# Designing a minibinder against an anti-anti-sigma factor

The target is an anti-anti-sigma factor from the Bacteroidota/Chlorobiota group.

Target sequence: MEFKTENIELNGQTFTSVILDDESPGLSKLSELKQIILEKLETGQKFIAIDLGSVSNMNSSGLGILISCLKSVKEFQGEFVLLNPCDKLRHIFQITKLDSVFNII

Starting binder sequence: SEEDEEDAEEFLRLLRILLKYVAKAFKEYGEGEDEEIVRLIREAYAAIDNGDVEKAEKALDRLLEILEKAVEKLNQ

Predicted complex (target, then binder):
């Protein structure tokens, strides 16, 4: 399954936003997301966002993949942003202290 | 296959990182010495060490549920 992408402006910088259009993404979908991000990094797109606006649930596997995406983007000396998480997901980031690790908008 | 082994090893490493954050959060909320939480954290680490992705994920998901409830009680 392909991911929709779009260019967005964040603080004067163009980010490539990958839209995770799945309410409760499984490990397979999230592994494909990780692969897409790696491909974009390898082609020189270092300003990466994931749009979480459609996501209502994410388990520990999903959180692990997001950490993996952050680490990959940092290894390419880029910037990684999570967009539009719902209140429940924002709460999970907060209680796990991942809100101090991720740049969330 | 080799791809499956690499994926599982990478995923276990990431689950270990997440588990460290979760364990630290329990300590910060004053729940780090609760016997059930200590047991679940130990089970998660053991599952990761044994390469059992499903068991590690299940234990972490349970810990996340408990953490969420603990924080909700503090905010009431």
């Amino acid at each position: 399954m392909e991911f929709k992408t779009e260019n967005i402006e964040l603080n004067g910088q163009t980010f490539t936003s990958v839209i995770l259009d799945d309410e409760s993404p499984g490990l397979s979908k999230l592994s494909e997301l990780k692969q897409i991000i790696l491909e974009k990094l390898e082609t020189g797109q270092k300003f990466i966002a994931i749009d979480l606006g459609s996501v209502s649930n994410m388990n520990s596997s999903g959180l692990g993949i997001l950490i993996s995406c952050l680490k990959s983007v940092k290894e390419f000396q880029g910037e990684f942003v999570l967009l539009n998480p719902c209140d429940k997901l924002r709460h999970i980031f907060q209680i796990t202290k991942l809100d101090s690790v991720f740049n969330i908008i | 296959s080799e791809e499956d082994e690499e994926d599982a090893e990478e995923f276990l490493r990431l689950l270990r990182i997440l588990l460290k954050y979760v364990a630290k959060a329990f300590k910060e909320y004053g729940e780090g010495e609760d016997e059930e939480i200590v047991r679940l954290i130990r089970e998660a680490y053991a599952a990761i060490d044994n390469g059992d992705v499903e068991k590690a994920e299940k234990a972490l998901d349970r810990l996340l549920e408990i953490l969420e409830k603990a924080v909700e009680k503090l905010n009431q």

All structures and outcomes below are computational predictions, and none has been checked by experiment.

## Position 68 and the middle of helix 1

The first candidate carries E68Y in binder helix 3 and is predicted to bind about as well as the starting design. The glutamate lies against target H91 and I95, whereas the tyrosine rests on K88 and I92. Elsewhere, binder L64 reaches target L63, but binder E28 loses its salt bridge to target K97. Gains and losses seem to cancel. The starting design remains the baseline, the best design so far, on which each edit is made.

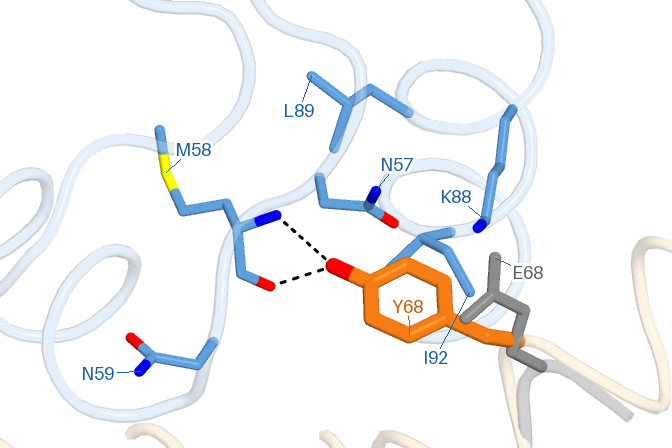
E68Y near target K88 and I92, with the old binder laid onto the new pose; in the close-ups the old side chain is gray, the new one orange and target residues blue. Each close-up shows one of several predicted models, with close polar atoms joined by dashes; the text goes by what most predictions agree on, which may be fewer bonds.

Following F11M, in helix 1, the target is expected to be bound far better. The phenylalanine touches target L27, S61 and I65, and the methionine keeps S61 and I65. The binder's E28 salt bridge is lost too, so added contacts cannot explain the gain. A flexible hydrophobic chain may simply fit this surface more comfortably than a rigid ring. F11M enters the baseline.

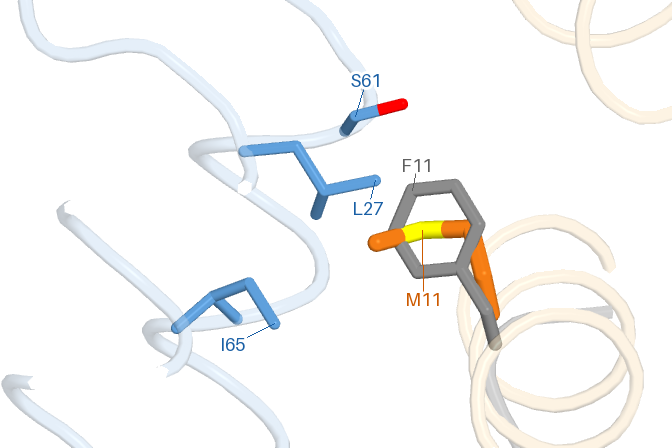
F11M with target L27, S61 and I65.

With L14A introduced, predicted affinity again rises sharply. The leucine in helix 1 faces target G64 and S68; the alanine retains both and adds I67. Binder M11, I17 and Y21 also gain contacts with target G64, K71 and K97, respectively. Glycine has no side chain, so a small residue opposite G64 probably lets the helices settle closer together. L14A is carried forward alongside F11M.

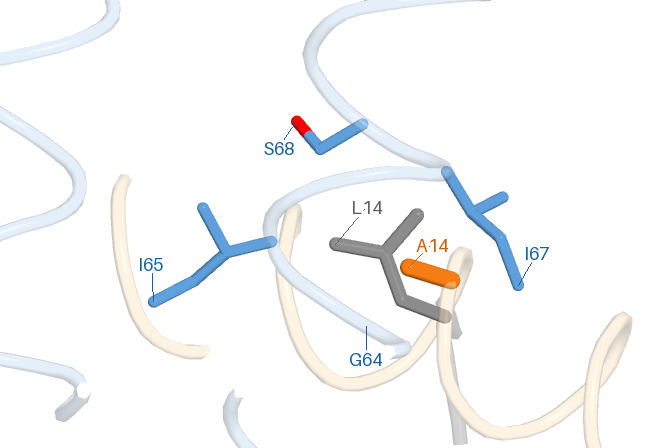
L14A with target G64, I65, I67 and S68.

The E68W candidate is predicted to bind less well than this new baseline, in which binder E68 forms a salt bridge with target K88 as well as touching H91 and I95. Tryptophan contacts the same residues plus I92, but has no charge to offer the lysine. The extra surface apparently does not repay that loss. The earlier tyrosine edit differs in that it replaces a glutamate that has no such bridge. E68 stays.

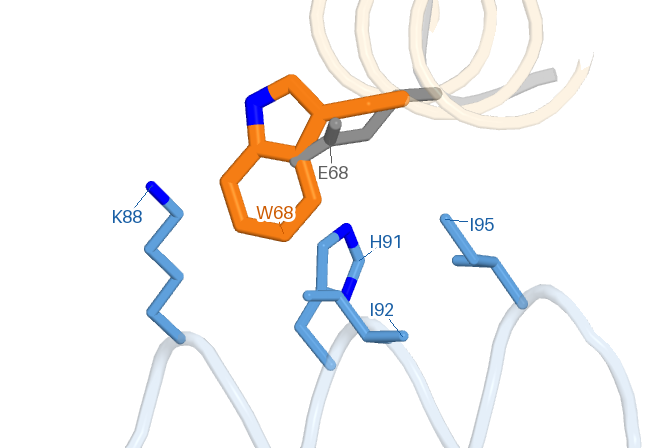
E68W with target K88, H91, I92 and I95.

## The N-terminal end of helix 1

After E3L, the target is expected to be bound about as well as by the baseline. The glutamate has no lasting contact with the target, while the leucine finds target L27 and binder D7 gains a hydrogen bond to target S31. In exchange, binder M11 loses target I65 and the E68 salt bridge disappears. The new hydrophobic pairing may only offset these losses, and the edit is not kept.

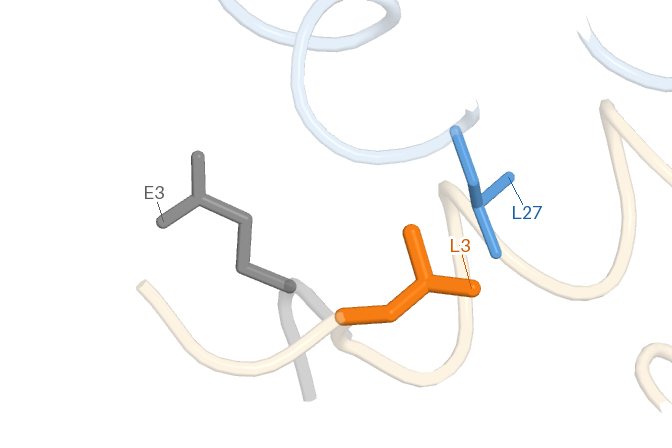
E3L beside target L27, with the old binder laid onto the new pose.

With E10H in place, modelled affinity falls. Binder E10 forms a salt bridge with target K34 and both touches and hydrogen-bonds to target S68. Histidine, shorter and mostly uncharged, holds none of these interactions, and the binder's E68 bridge is lost as well. The position appears to need a carboxylate long enough to serve both partners, so E10 is retained.

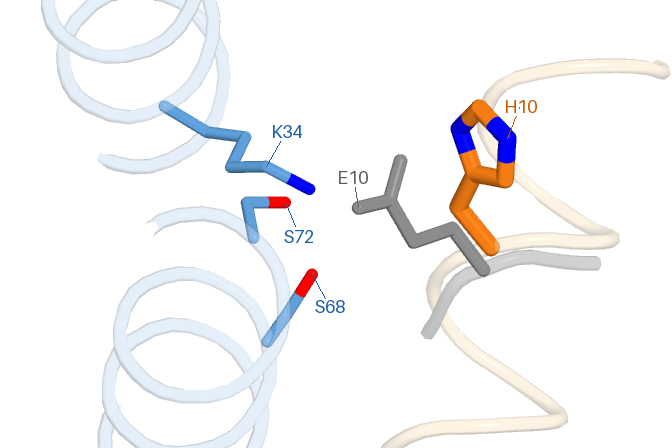
E10H with target K34, S68 and S72.

The D7W candidate is predicted to bind the target worse. Aspartate touches target S31, and tryptophan extends from there to K34 and I65. However, binder M11 loses target G64, and binder E68 loses its bridge to target K88. The large ring may disturb the seating of the binder by more than its own contacts are worth. The baseline keeps D7.

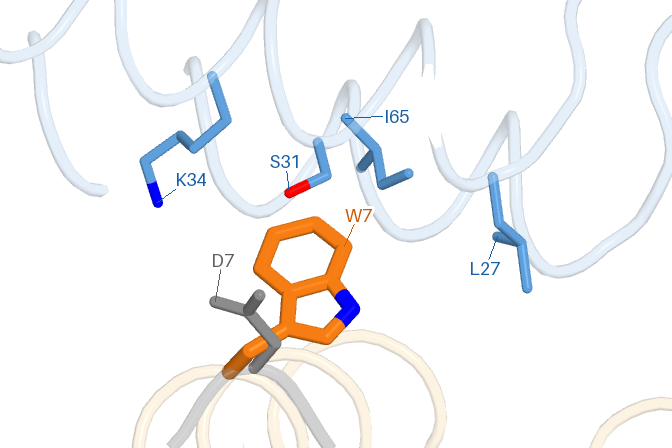
D7W with target L27, S31, K34 and I65.

## Around target S60, I95 and T96

Following L64H, in helix 3, predicted binding is far weaker than the baseline's. Leucine lies against target S60, while histidine hydrogen-bonds to that serine and touches T96. Across in helix 1, binder M11, A14 and Y21 lose their contacts with target G64, I67 and K97, respectively. The ring seems to fit poorly enough to loosen the neighboring helix, despite the new hydrogen bond. L64 stays.

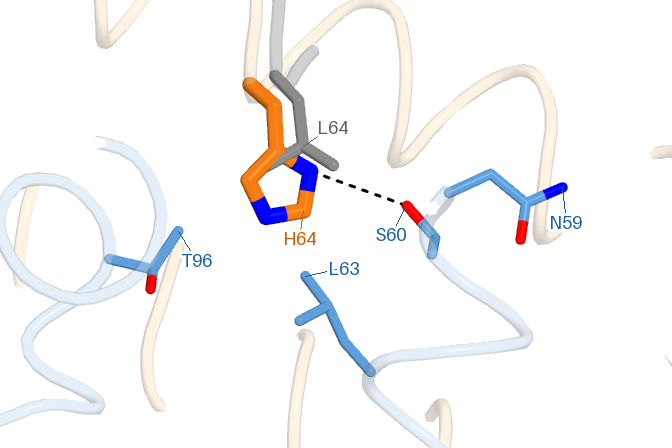
L64H with target N59, S60, L63 and T96.

With V22F introduced in helix 1, computed affinity drops. Valine only grazes target T96, whereas phenylalanine makes full contact, and binder L18 gains target L98. Yet binder M11, E57 and L64 lose packing against target G64, S61 and S60, respectively. Filling the space beside T96 plausibly pushes the binder off that central stretch. The edit is discarded.

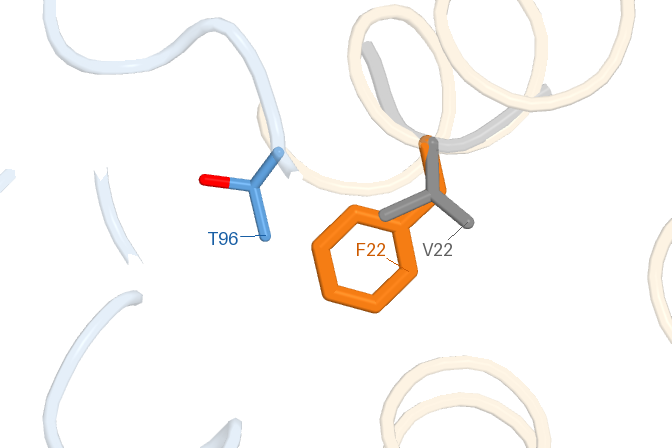
V22F beside target T96.

The L64F candidate is predicted to bind far worse. Phenylalanine preserves the leucine's contact with target S60 and adds L63 and T96, while the binder's E68 salt bridge is lost. On contacts alone, so large a decline is hard to explain. Since a polar ring and a nonpolar ring both fare badly here, shape is the likelier problem, and the baseline keeps its leucine.

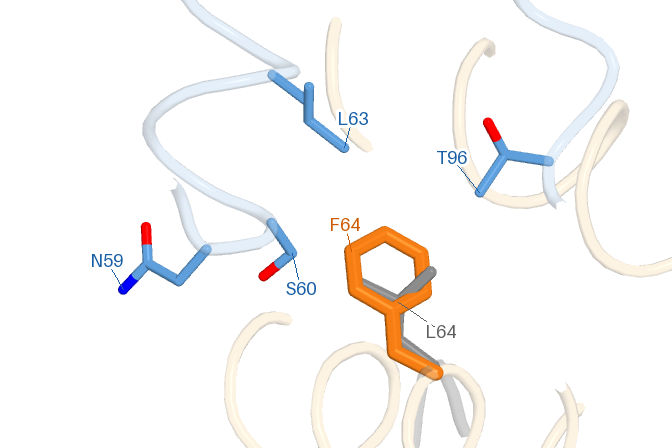
L64F with target N59, S60, L63 and T96.

After E68H, the target is expected to be bound far less tightly. Histidine gives up the salt bridge to target K88 and only brushes H91, I92 and I95. Binder L67 also loses target T96, and binder M11 and I17 lose contacts in helix 1. Tryptophan at least maintains the local packing; losing both charge and packing may be why histidine costs more. E68 is again retained.

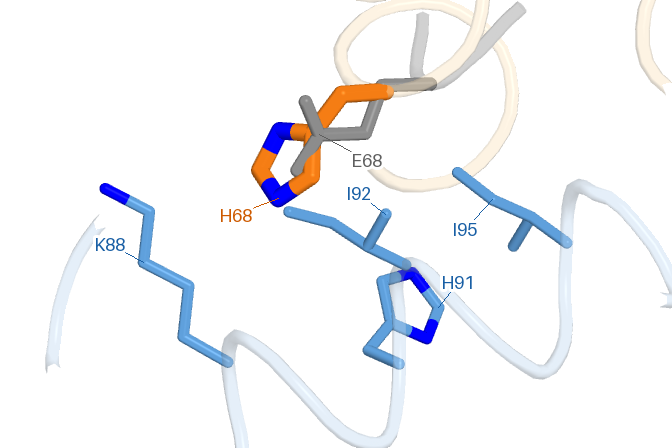
E68H with target K88, H91, I92 and I95.

With V22H, modelled affinity falls steeply. Like phenylalanine, histidine turns the valine's glancing contact with target T96 into a firm one, and again binder L64 comes away from target S60. Binder E57 also loses a backbone hydrogen bond with S60, although binder D61 gains one. Bulk is the probable cause for both rings, and partly burying a polar one may add to the penalty. V22 stays.

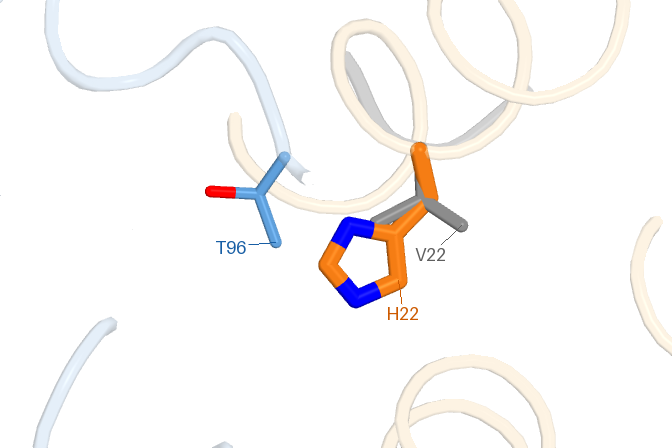
V22H beside target T96.

The L67N candidate, edited in helix 3, is predicted to bind much more weakly. Leucine covers target I95 and T96. Asparagine still touches I95 and hydrogen-bonds to its backbone, but lets go of T96; binder M11 and E57 lose packing too. This largely nonpolar patch evidently favors hydrophobic cover over a hydrogen bond that water could also supply. The edit is not adopted.

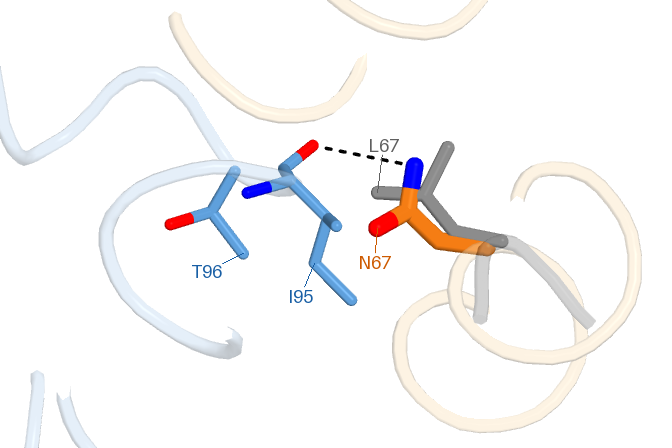
L67N with target I95 and T96.

## Along helix 1 and across to helix 3

Following M11N, the target is expected to be bound far worse than by the baseline. In the baseline model, the methionine now reaches target L27, L30, G64 and I65. Asparagine, short and polar, manages only a faint contact with I65. Taken with the starting phenylalanine, this suggests that the site wants a side chain that is hydrophobic, long and flexible. M11 remains.

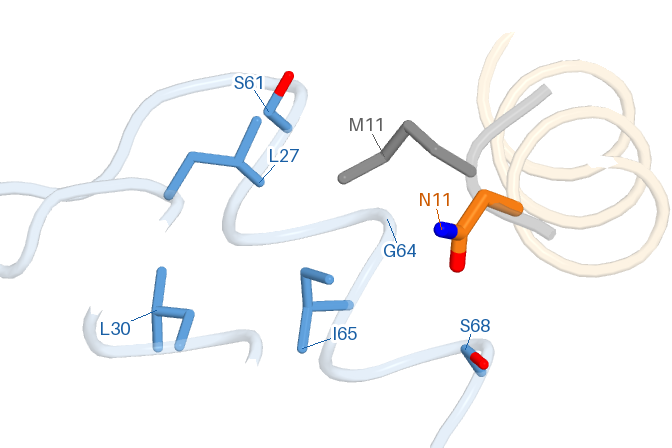
M11N with target L27, L30, S61, G64, I65 and S68.

With L15Y introduced in helix 1, predicted affinity holds steady. Leucine touches target S60, and tyrosine spreads over S60, S61 and G64. Binder E10 gains target L30, while binder E57 loses its packing against target S61. There seems to be room for the ring, but it may largely take over surface that another residue already covers. The baseline is unchanged.

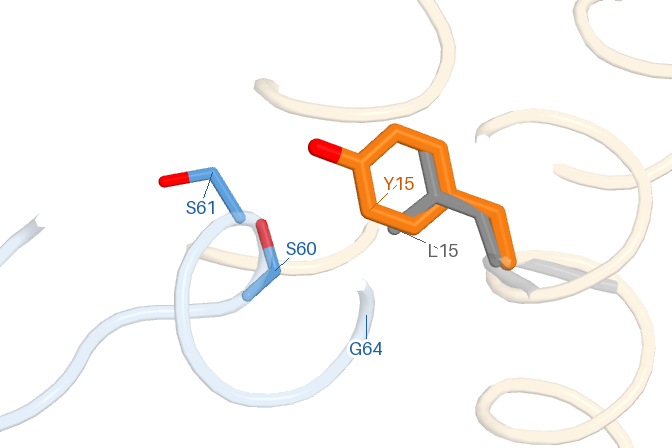
L15Y with target S60, S61 and G64.

The Y29F candidate is predicted to bind far worse. This helix 1 tyrosine only skims target I95 and K97, and without its hydroxyl the ring skims I95 alone. In helix 3, binder L67 loses target T96 and binder E68 loses its salt bridge. The local change hardly accounts for so large an effect, though the hydroxyl might help to position the binder's helices. Y29 is kept.

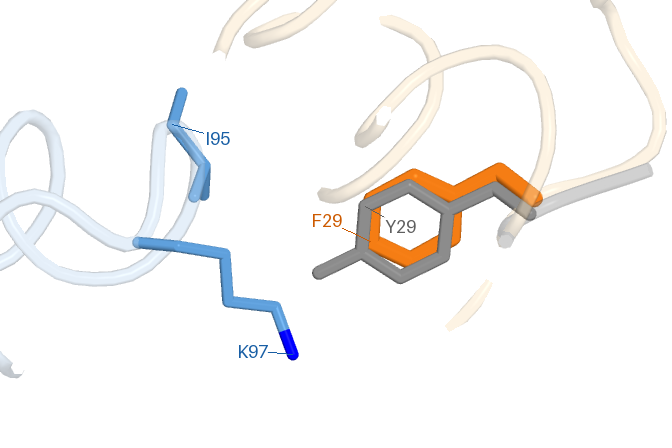
Y29F with target I95 and K97.

After E68Q, the target is expected to be bound less well. Glutamine is nearly the shape of glutamate but neutral. It keeps target I95 and loses both H91 and the salt bridge to K88, with no contact changes elsewhere. This is the clearest sign that the negative charge contributes in this baseline, and the glutamate stays.

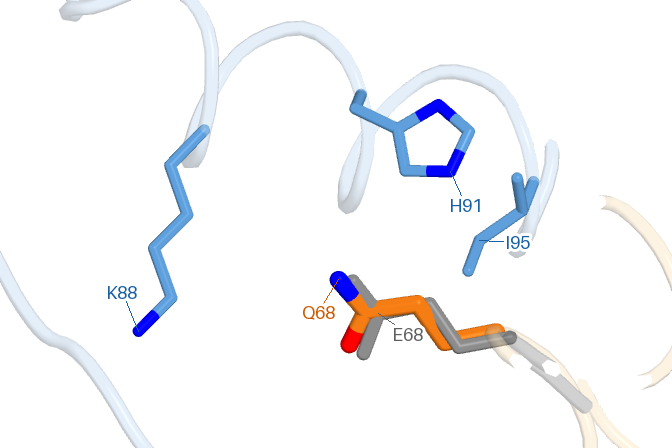
E68Q with target K88, H91 and I95.

With A8F in helix 1, computed affinity declines. Alanine lies just within reach of target L27, but the larger phenylalanine finds no consistent contact at all. Binder M11 loses target G64, and binder R13 moves near the like-charged target K71, although binder E57 gains a hydrogen bond to target N59. The ring may shift the helix while contributing nothing itself, so A8 is retained.

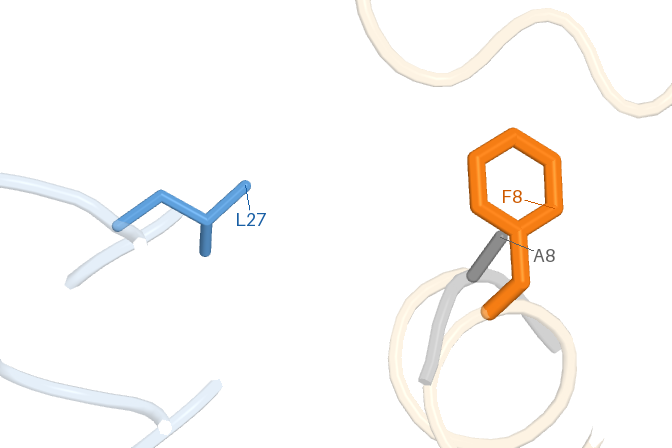
A8F near target L27.

## The assembled interface

The best design overall combines F11M and L14A. It is predicted to bind far better than the starting design, and its interface is modelled with confidence.

Final binder sequence: SEEDEEDAEEMLRALRILLKYVAKAFKEYGEGEDEEIVRLIREAYAAIDNGDVEKAEKALDRLLEILEKAVEKLNQ

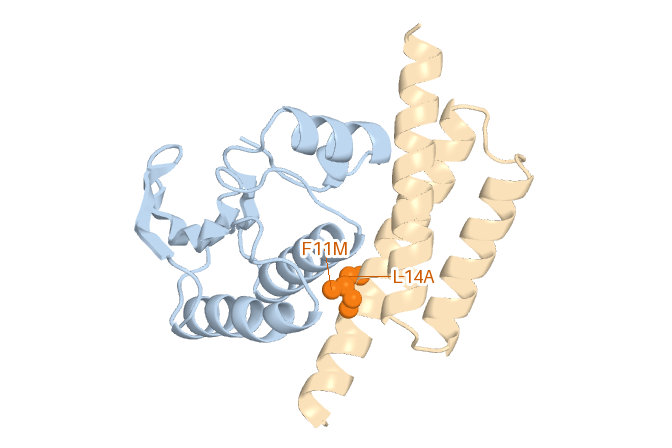
The final complex, with the target pale blue, the binder pale orange and the side chains that differ from the start shown as orange spheres.

## What this target wants from a binder

The predictions favor a close fit of binder helix 1 against the target helix bearing G64. Position 14 does best small, as alanine, and position 11 as a flexible hydrophobic methionine reaching target L27, L30 and I65. Binder I17, L18 and Y21, which are not varied here, continue this face across target L63, I67, L98 and V101.

On helix 3, the models favor leucine at position 64, against target S60, and at position 67, over target I95 and T96. Binder E57 and D61, also unvaried, hydrogen-bond around target S60 and S61. Glutamates are preferred at positions 10 and 68, opposite target K34 and K88, and binder E28 pairs with target K97 in the final model. Tyrosine is favored over phenylalanine at position 29, for reasons the contacts leave unclear.

The predictions argue against rings at binder positions 7, 8, 22 and 64, short polar side chains at 11 and 67, and removing the charge at 10 or 68. Leucine at 3 and tyrosine at 15 are tolerated without predicted benefit. On this target, a side chain that gains contacts of its own often costs its neighbors theirs, so the models favor residues that let the whole binder sit close.